The target was an SH3 domain-containing protein from an unclassified Bacillus.

Target sequence: MKKDVITKAGTINLGYSTASLGNGKYSVVMAATDTSKNRSSVTTTFVVKKVVKPKMGKVTVSRLNVRATTSTKSKVISTLKKNQSVTIVSTKGSWKKIKFGKATGYVSSKYIK

Starting antibody Fv, with heavy chain (HC) and light chain (LC) each numbered sequentially: VH: QVQLVQSGAEVKKPGSSVKVSCKASGGTLSGTPVSWVRQAPGQGLEWMGWIDPYAGITNYAQKFQGRVIITADESSNTAYMELNSLKSEDTAVYYCAKPSLREYDSDDDYGYYPIDIWGQGTMVTVSS VL: DIVLTQTPLSLPVSLGDQASISCRSSQSLLDDYGDTLLHWYLQKPGQSPKLLIYKVSKRFSGVPDRFSGSGSGTDFTLKISRVEAEDLGVYFCSQDPADPPPTFGAGTKLELK

Predicted starting complex, target first:
Amino acid sequence: MKKDVITKAGTINLGYSTASLGNGKYSVVMAATDTSKNRSSVTTTFVVKKVVKPKMGKVTVSRLNVRATTSTKSKVISTLKKNQSVTIVSTKGSWKKIKFGKATGYVSSKYIK
Amino acid sequence: QVQLVQSGAEVKKPGSSVKVSCKASGGTLSGTPVSWVRQAPGQGLEWMGWIDPYAGITNYAQKFQGRVIITADESSNTAYMELNSLKSEDTAVYYCAKPSLREYDSDDDYGYYPIDIWGQGTMVTVSS
Amino acid sequence: DIVLTQTPLSLPVSLGDQASISCRSSQSLLDDYGDTLLHWYLQKPGQSPKLLIYKVSKRFSGVPDRFSGSGSGTDFTLKISRVEAEDLGVYFCSQDPADPPPTFGAGTKLELK
């Protein structure tokens, strides 16, 4: 919350940065009180939506198992084909968590570039 | 082992659509892609496309792009192929087919899984 | 697309004969890991295709040892050492996929003289 004193009617440019705000819907409320203690306020809303570029990877082998967890003993939930594109969500040791279509899963880091 | 059971034969008029179902039993439909392959009478096999049933990702042969829709419903363990704007040359037996993991499964997540599970086929006849 | 050319298209035999079926590929079917992704199927009348041989020479479970596959590069052969009545039908070579889309040969009909 920031307060300023305005002594004349006119346009004010306050120049607030949105760079430190997370994604979401925000309200700016400007309130003014005159010398007779009458108050008025104006509310303006805006949306902060920062775009994060996805990290992409491609399958380098003819067939690649996608696992439910970071273990070759967990269920094979899908099998990917060579050159199939996936979104890399994170890397944990020898495994990558990937997003592909409506699904997520884990693949060996050896076979994604 | 997974078995694939397809819907029954259909007779269709030119310009209409057909939707063939492919239900997995004895295992889950997911794990390996489901392909659709057709065979016109007296002819060879023609790959139409595939779906990853878990992820919903599809790939279609260029010949069928825009006419074929392949879907999967994991809750019913069933894949579907819909072919629109039917012509007489679409008269064929339609197969769903998929790789098994049984004999090719290993601790290494790289490998090859040939198509070895075929549905019984669904005859679709397009006649005026 | 990879074209698979089978010869002959029809192969009349007597029971007990040796049979040999050729499949030629328009390009190499070798993948990056040294596997050649050429397969053989038998389709009997009124039935779906059944896998016989995968990766050139590997017999699928339950396939009798009278069936053998060989070849490399672009030139492949299926042999039956002694034809039995249950072997009659149409044989297809297939690639799946060394290079998408998967493709099939036109078939070789093995039939009695």

All structures and effects described here were computed, and none was confirmed by experiment.

The first candidate carried HC G31D in CDR-H1, and the predicted interaction was severely undermined. The glycine had formed backbone hydrogen bonds with target I77 and T79, whereas the aspartate variant could not be placed reliably. Such close backbone pairing may have left no room for a side chain.

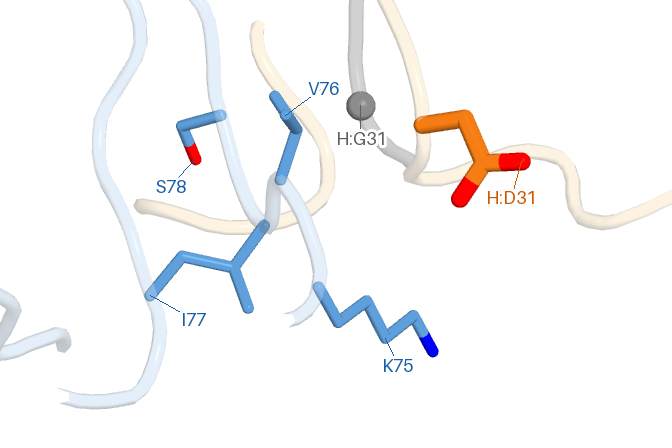
HC G31D laid onto the earlier pose near target K75, V76, I77 and S78, with the old side chain gray, the new one orange and target residues blue. The close-ups each come from a single predicted structure, whose polar contacts are dashed; only those that persist from model to model count as bonds in the text.

With LC L37E in CDR-L1, the modelled complex was likely tighter than the starting one. Leucine had only grazed target S62; glutamate grazed both S62 and R63, while LC D31 lost its hydrogen bond to S62. These slight contacts explained little, although a negative charge near R63 was plausibly favorable. This became the best design so far.

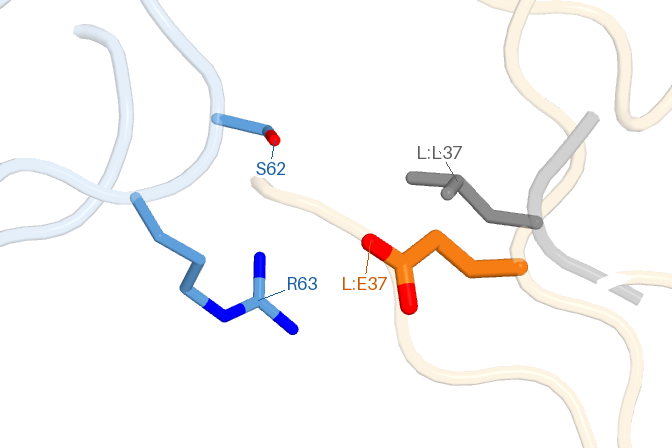
LC L37E beside target S62 and R63.

When HC Y110F was made in CDR-H3, predicted recognition continued essentially unaltered. Tyrosine had rested against target V61, and phenylalanine lay against both V61 and Y111. HC Y113 also gained packing with target N65 and T79. The tyrosine hydroxyl appeared dispensable, but removing it brought no clear advantage, so tyrosine stayed.

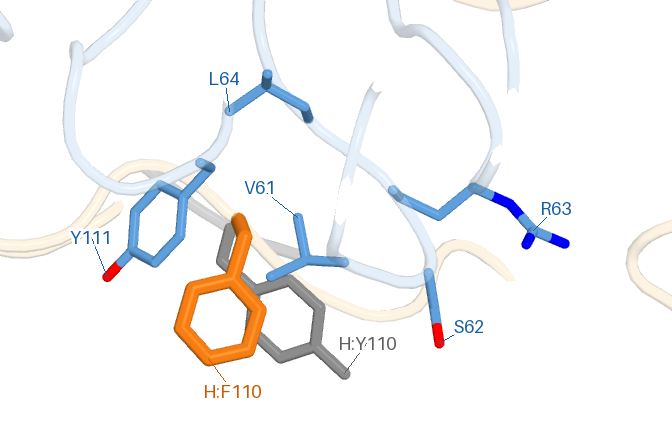
HC Y110F among target V61, S62, R63, L64 and Y111.

The HC T32N form, altered in CDR-H1, was predicted to perform worse than the best design so far. Threonine had scarcely reached target T79, and asparagine formed a hydrogen bond to it. The contacts did not explain the decline, a reminder that an added hydrogen bond need not be a net gain. Threonine was retained.

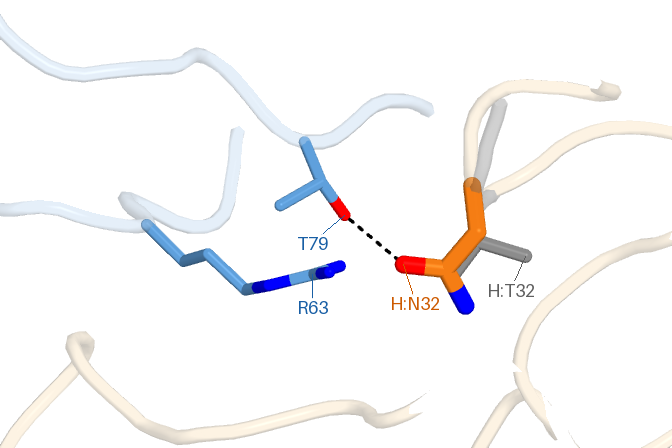
HC T32N near target R63 and T79.

Due to HC A55N in CDR-H2, the computed interaction was greatly weakened. Alanine had nestled against target F100 while its backbone hydrogen-bonded to that of K102. Asparagine yielded no trustworthy pose and was discarded. A larger, polar group probably fitted poorly where a methyl had met an aromatic ring.

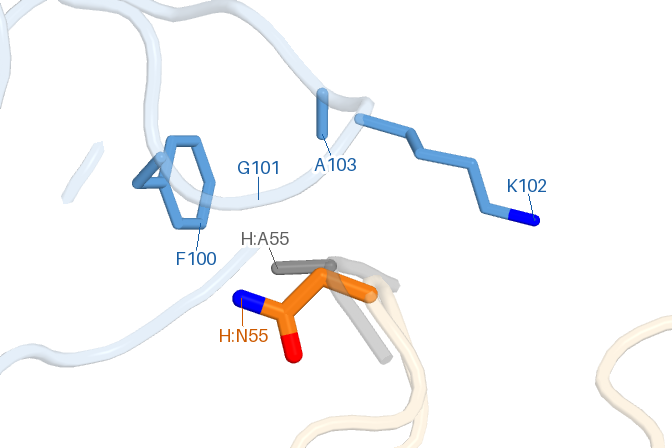
HC A55N beside target F100, G101, K102 and A103.

The complex bearing HC D108Y in CDR-H3 was predicted to be looser than with the best design so far. Aspartate had made a salt bridge with target K110 and a hydrogen bond to Y111. Tyrosine found no consistent partner, suggesting that its ring could not make up for the lost charge pairing. The substitution was dropped.

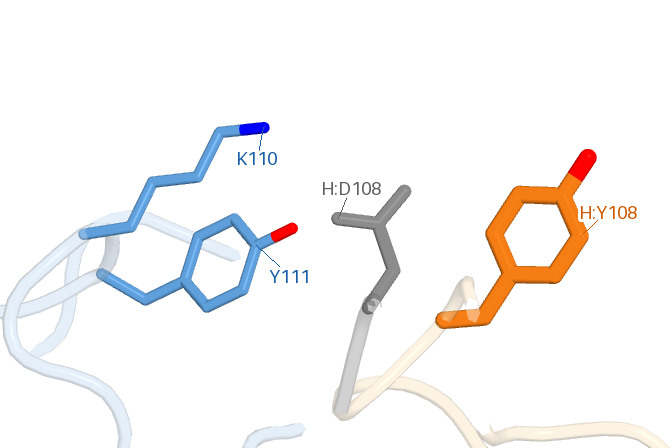
HC D108Y near target K110 and Y111.

Once HC D52S was introduced in CDR-H2, predicted recognition deteriorated sharply. Aspartate had hydrogen-bonded to target S78, and the serine candidate had no dependable pose. Serine can form hydrogen bonds too, but it is shorter and uncharged, so the reach or charge of the carboxylate may have mattered. Aspartate remained.

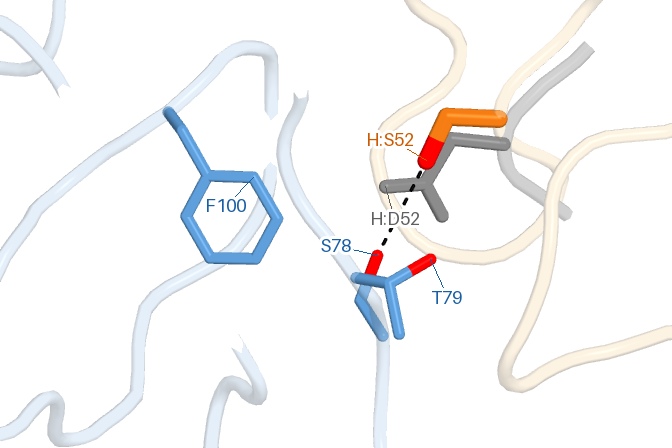
HC D52S near target S78, T79 and F100.

In the prediction, the LC E37I form fared worse against the target than the best design so far. Glutamate had lightly touched target S62 and R63, but isoleucine brushed only S62. HC Y113 gained packing on target T79, while HC D108 and HC D109 lost hydrogen bonds to target Y111 and N65, respectively. Like the original leucine, isoleucine offered no charge to complement R63, which may explain why both trailed glutamate. Glutamate was kept.

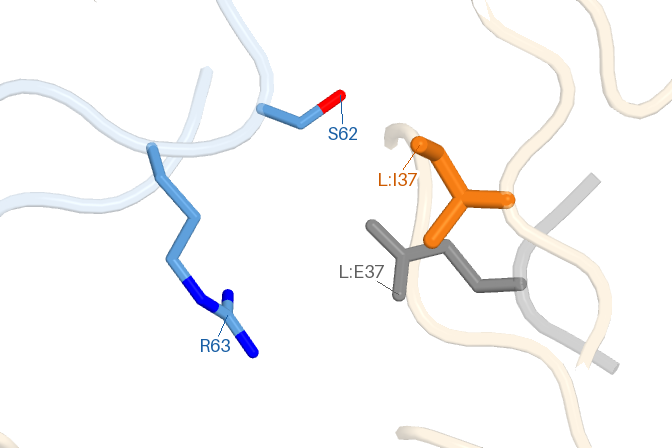
LC E37I beside target S62 and R63.

With HC D109Y in CDR-H3, the modelled interaction was undermined. Aspartate had formed a salt bridge with target R67 and hydrogen bonds with N65, including one between backbones, and had packed against both. Tyrosine lay against target V61 and Y111 instead. Its neighbors changed partners: HC D108 took over the backbone bond to N65, HC D107 replaced HC D108 in bonding to Y111, and HC Y110 left V61. This rearrangement apparently did not repay the lost salt bridge, and the candidate was set aside.

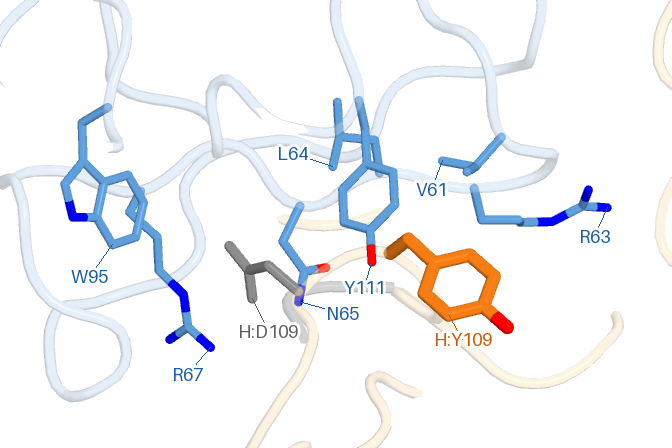
HC D109Y among target V61, R63, L64, N65, R67, W95 and Y111.

The complex formed with HC P33E in CDR-H1 was likely tighter, by prediction, than with the best design so far. Proline had made only glancing contact with target T79. Glutamate formed salt bridges with target R63 and K81 and packed along K81, while HC Y113 gained contact with T79. An acid within reach of two basic side chains offered a plausible explanation. The substitution was carried forward alongside LC L37E.

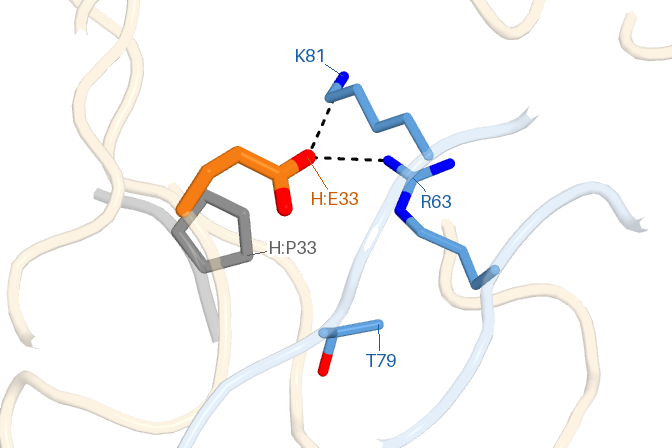
HC P33E near target R63, T79 and K81.

When HC E33Q followed, predicted recognition deteriorated. Glutamine gave up the salt bridges to target R63 and K81, hydrogen-bonding instead to T79, including its backbone. Because glutamine is nearly the same shape as glutamate but neutral, the comparison pointed to charge as the useful feature. Glutamate stayed.

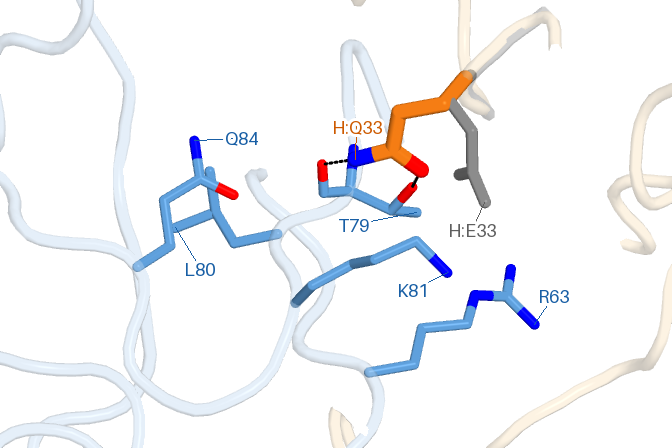
HC E33Q among target R63, T79, L80, K81 and Q84.

The HC Y110T form was predicted to perform on a par with the best design so far. Tyrosine had by then been in contact with target V61, L64 and Y111, and threonine kept V61 and Y111. HC Y112 gained packing on target R63, while HC G111 lost its backbone bond to that residue. Together with the phenylalanine result, this suggested that modest packing sufficed here, even without a ring. The substitution was not adopted.

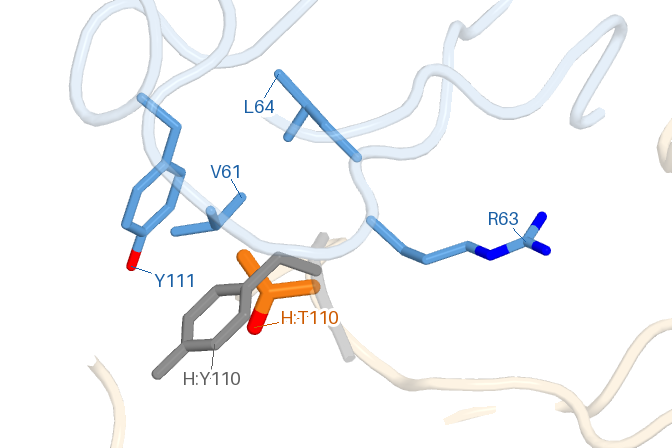
HC Y110T near target V61, R63, L64 and Y111.

Due to HC I57K in CDR-H2, the predicted interaction was badly undermined. Isoleucine had packed against target F100 and G101, while the lysine candidate could not be positioned with confidence. Replacing a branched hydrophobic group with a flexible positive one probably suited neither F100 nor the lysine-rich surface around it. Isoleucine was retained.

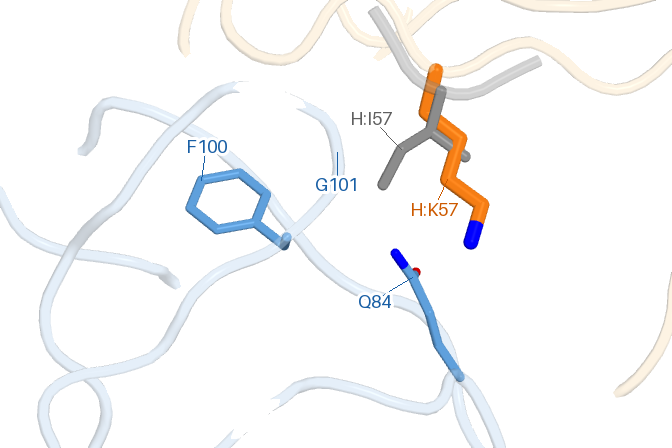
HC I57K near target Q84, F100 and G101.

With HC Y54W in CDR-H2, the computed complex was likely looser than with the best design so far. Tyrosine had lain against target I77 and A103. The binder shifted its pose, placing tryptophan against target P54, K55, M56 and T87, and LC Y33 lost contact with target V61. The larger ring may not have fitted the original site, and the candidate went no further.

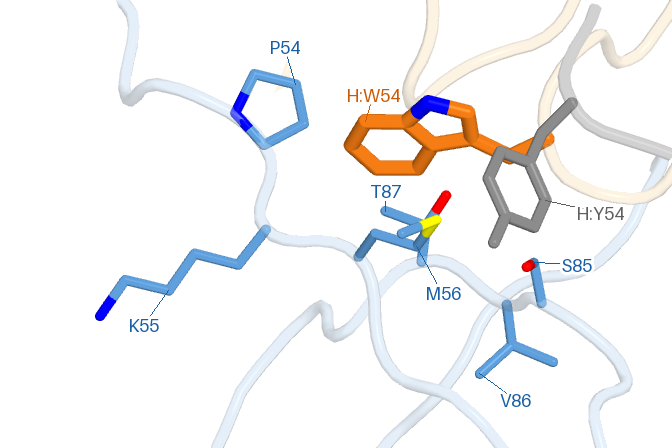
HC Y54W, with the old binder laid onto the new pose, near target P54, K55, M56, S85, V86 and T87.

When HC D52T was made, predicted recognition fell steeply. Threonine only skimmed target S78 and T79, losing the hydrogen bond that aspartate had made to S78. A new salt bridge between LC E37 and target R63 did not compensate. As with serine, a short hydroxyl side chain seemed a poor replacement for the carboxylate, so aspartate stayed.

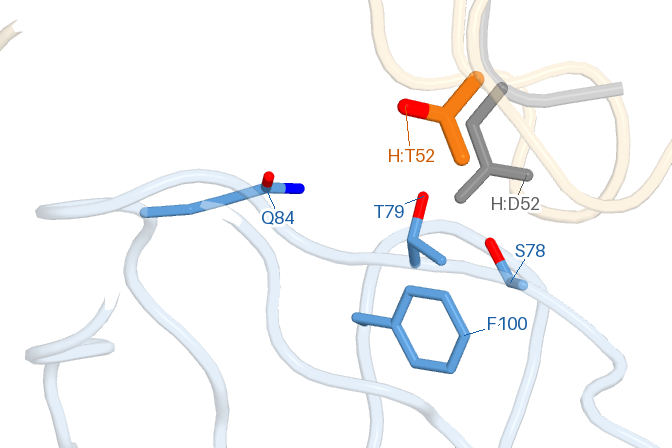
HC D52T near target S78, T79, Q84 and F100.

Against the target, the HC T32R form was predicted to perform better than the best design so far. Where threonine had just brushed target T79, arginine hydrogen-bonded to both T79 and N65. Elsewhere, LC E37 gained a salt bridge and LC D96 a backbone hydrogen bond with target R63, and LC A98 met target S62, although HC E33 lost its salt bridge to R63. Since asparagine had bonded to T79 without benefit, the longer reach to N65 or the accompanying adjustments probably made the difference. The substitution was kept.

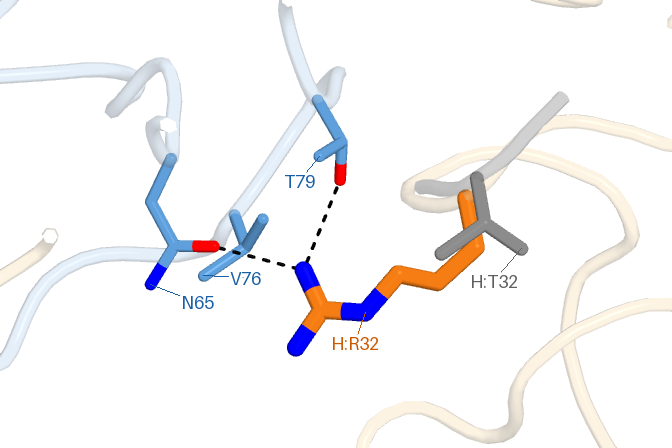
HC T32R near target N65, V76 and T79.

The best design overall combined LC L37E, HC P33E and HC T32R. It had a confidently modelled interface and was predicted to bind far better than the starting antibody.

Final sequence: VH: QVQLVQSGAEVKKPGSSVKVSCKASGGTLSGREVSWVRQAPGQGLEWMGWIDPYAGITNYAQKFQGRVIITADESSNTAYMELNSLKSEDTAVYYCAKPSLREYDSDDDYGYYPIDIWGQGTMVTVSS VL: DIVLTQTPLSLPVSLGDQASISCRSSQSLLDDYGDTELHWYLQKPGQSPKLLIYKVSKRFSGVPDRFSGSGSGTDFTLKISRVEAEDLGVYFCSQDPADPPPTFGAGTKLELK

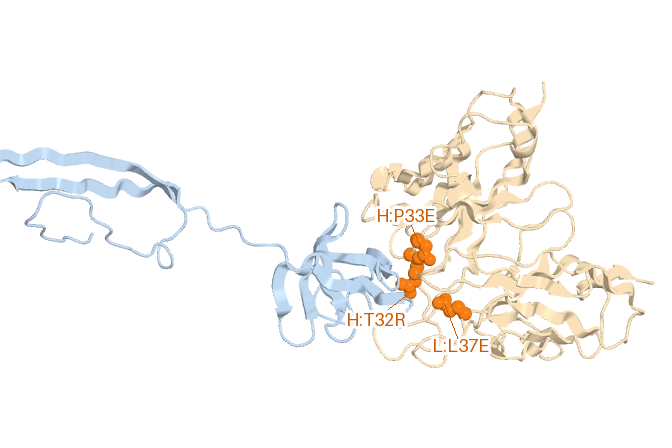
The whole final complex, with the target pale blue, the binder pale orange and the side chains that differ from the start as orange spheres.

Taken together, the predictions favored acidic side chains facing the target's basic residues: HC E33 at K81, LC E37 at R63, HC D109 at R67 and HC D108 at K110. Every neutral residue tried at these positions did worse. LC D96 and LC D32 also paired with target R63 and K82, respectively, though neither was varied. Positive charge still had a place at HC 32, where arginine spanned target N65 and T79.

The positions most sensitive to the substitutions tried faced target I77 to T79 and F100 to A103. There the predictions favored glycine at HC 31 for backbone pairing, aspartate at HC 52 for S78, and a close hydrophobic fit from HC Y54, HC A55 and HC I57. HC 110 was more forgiving, accepting tyrosine, phenylalanine or threonine against target V61 and Y111. The changes to avoid were crowding the backbone pairing, enlarging HC Y54, putting polar or charged groups against target F100, and trading a well-placed carboxylate for a neutral side chain.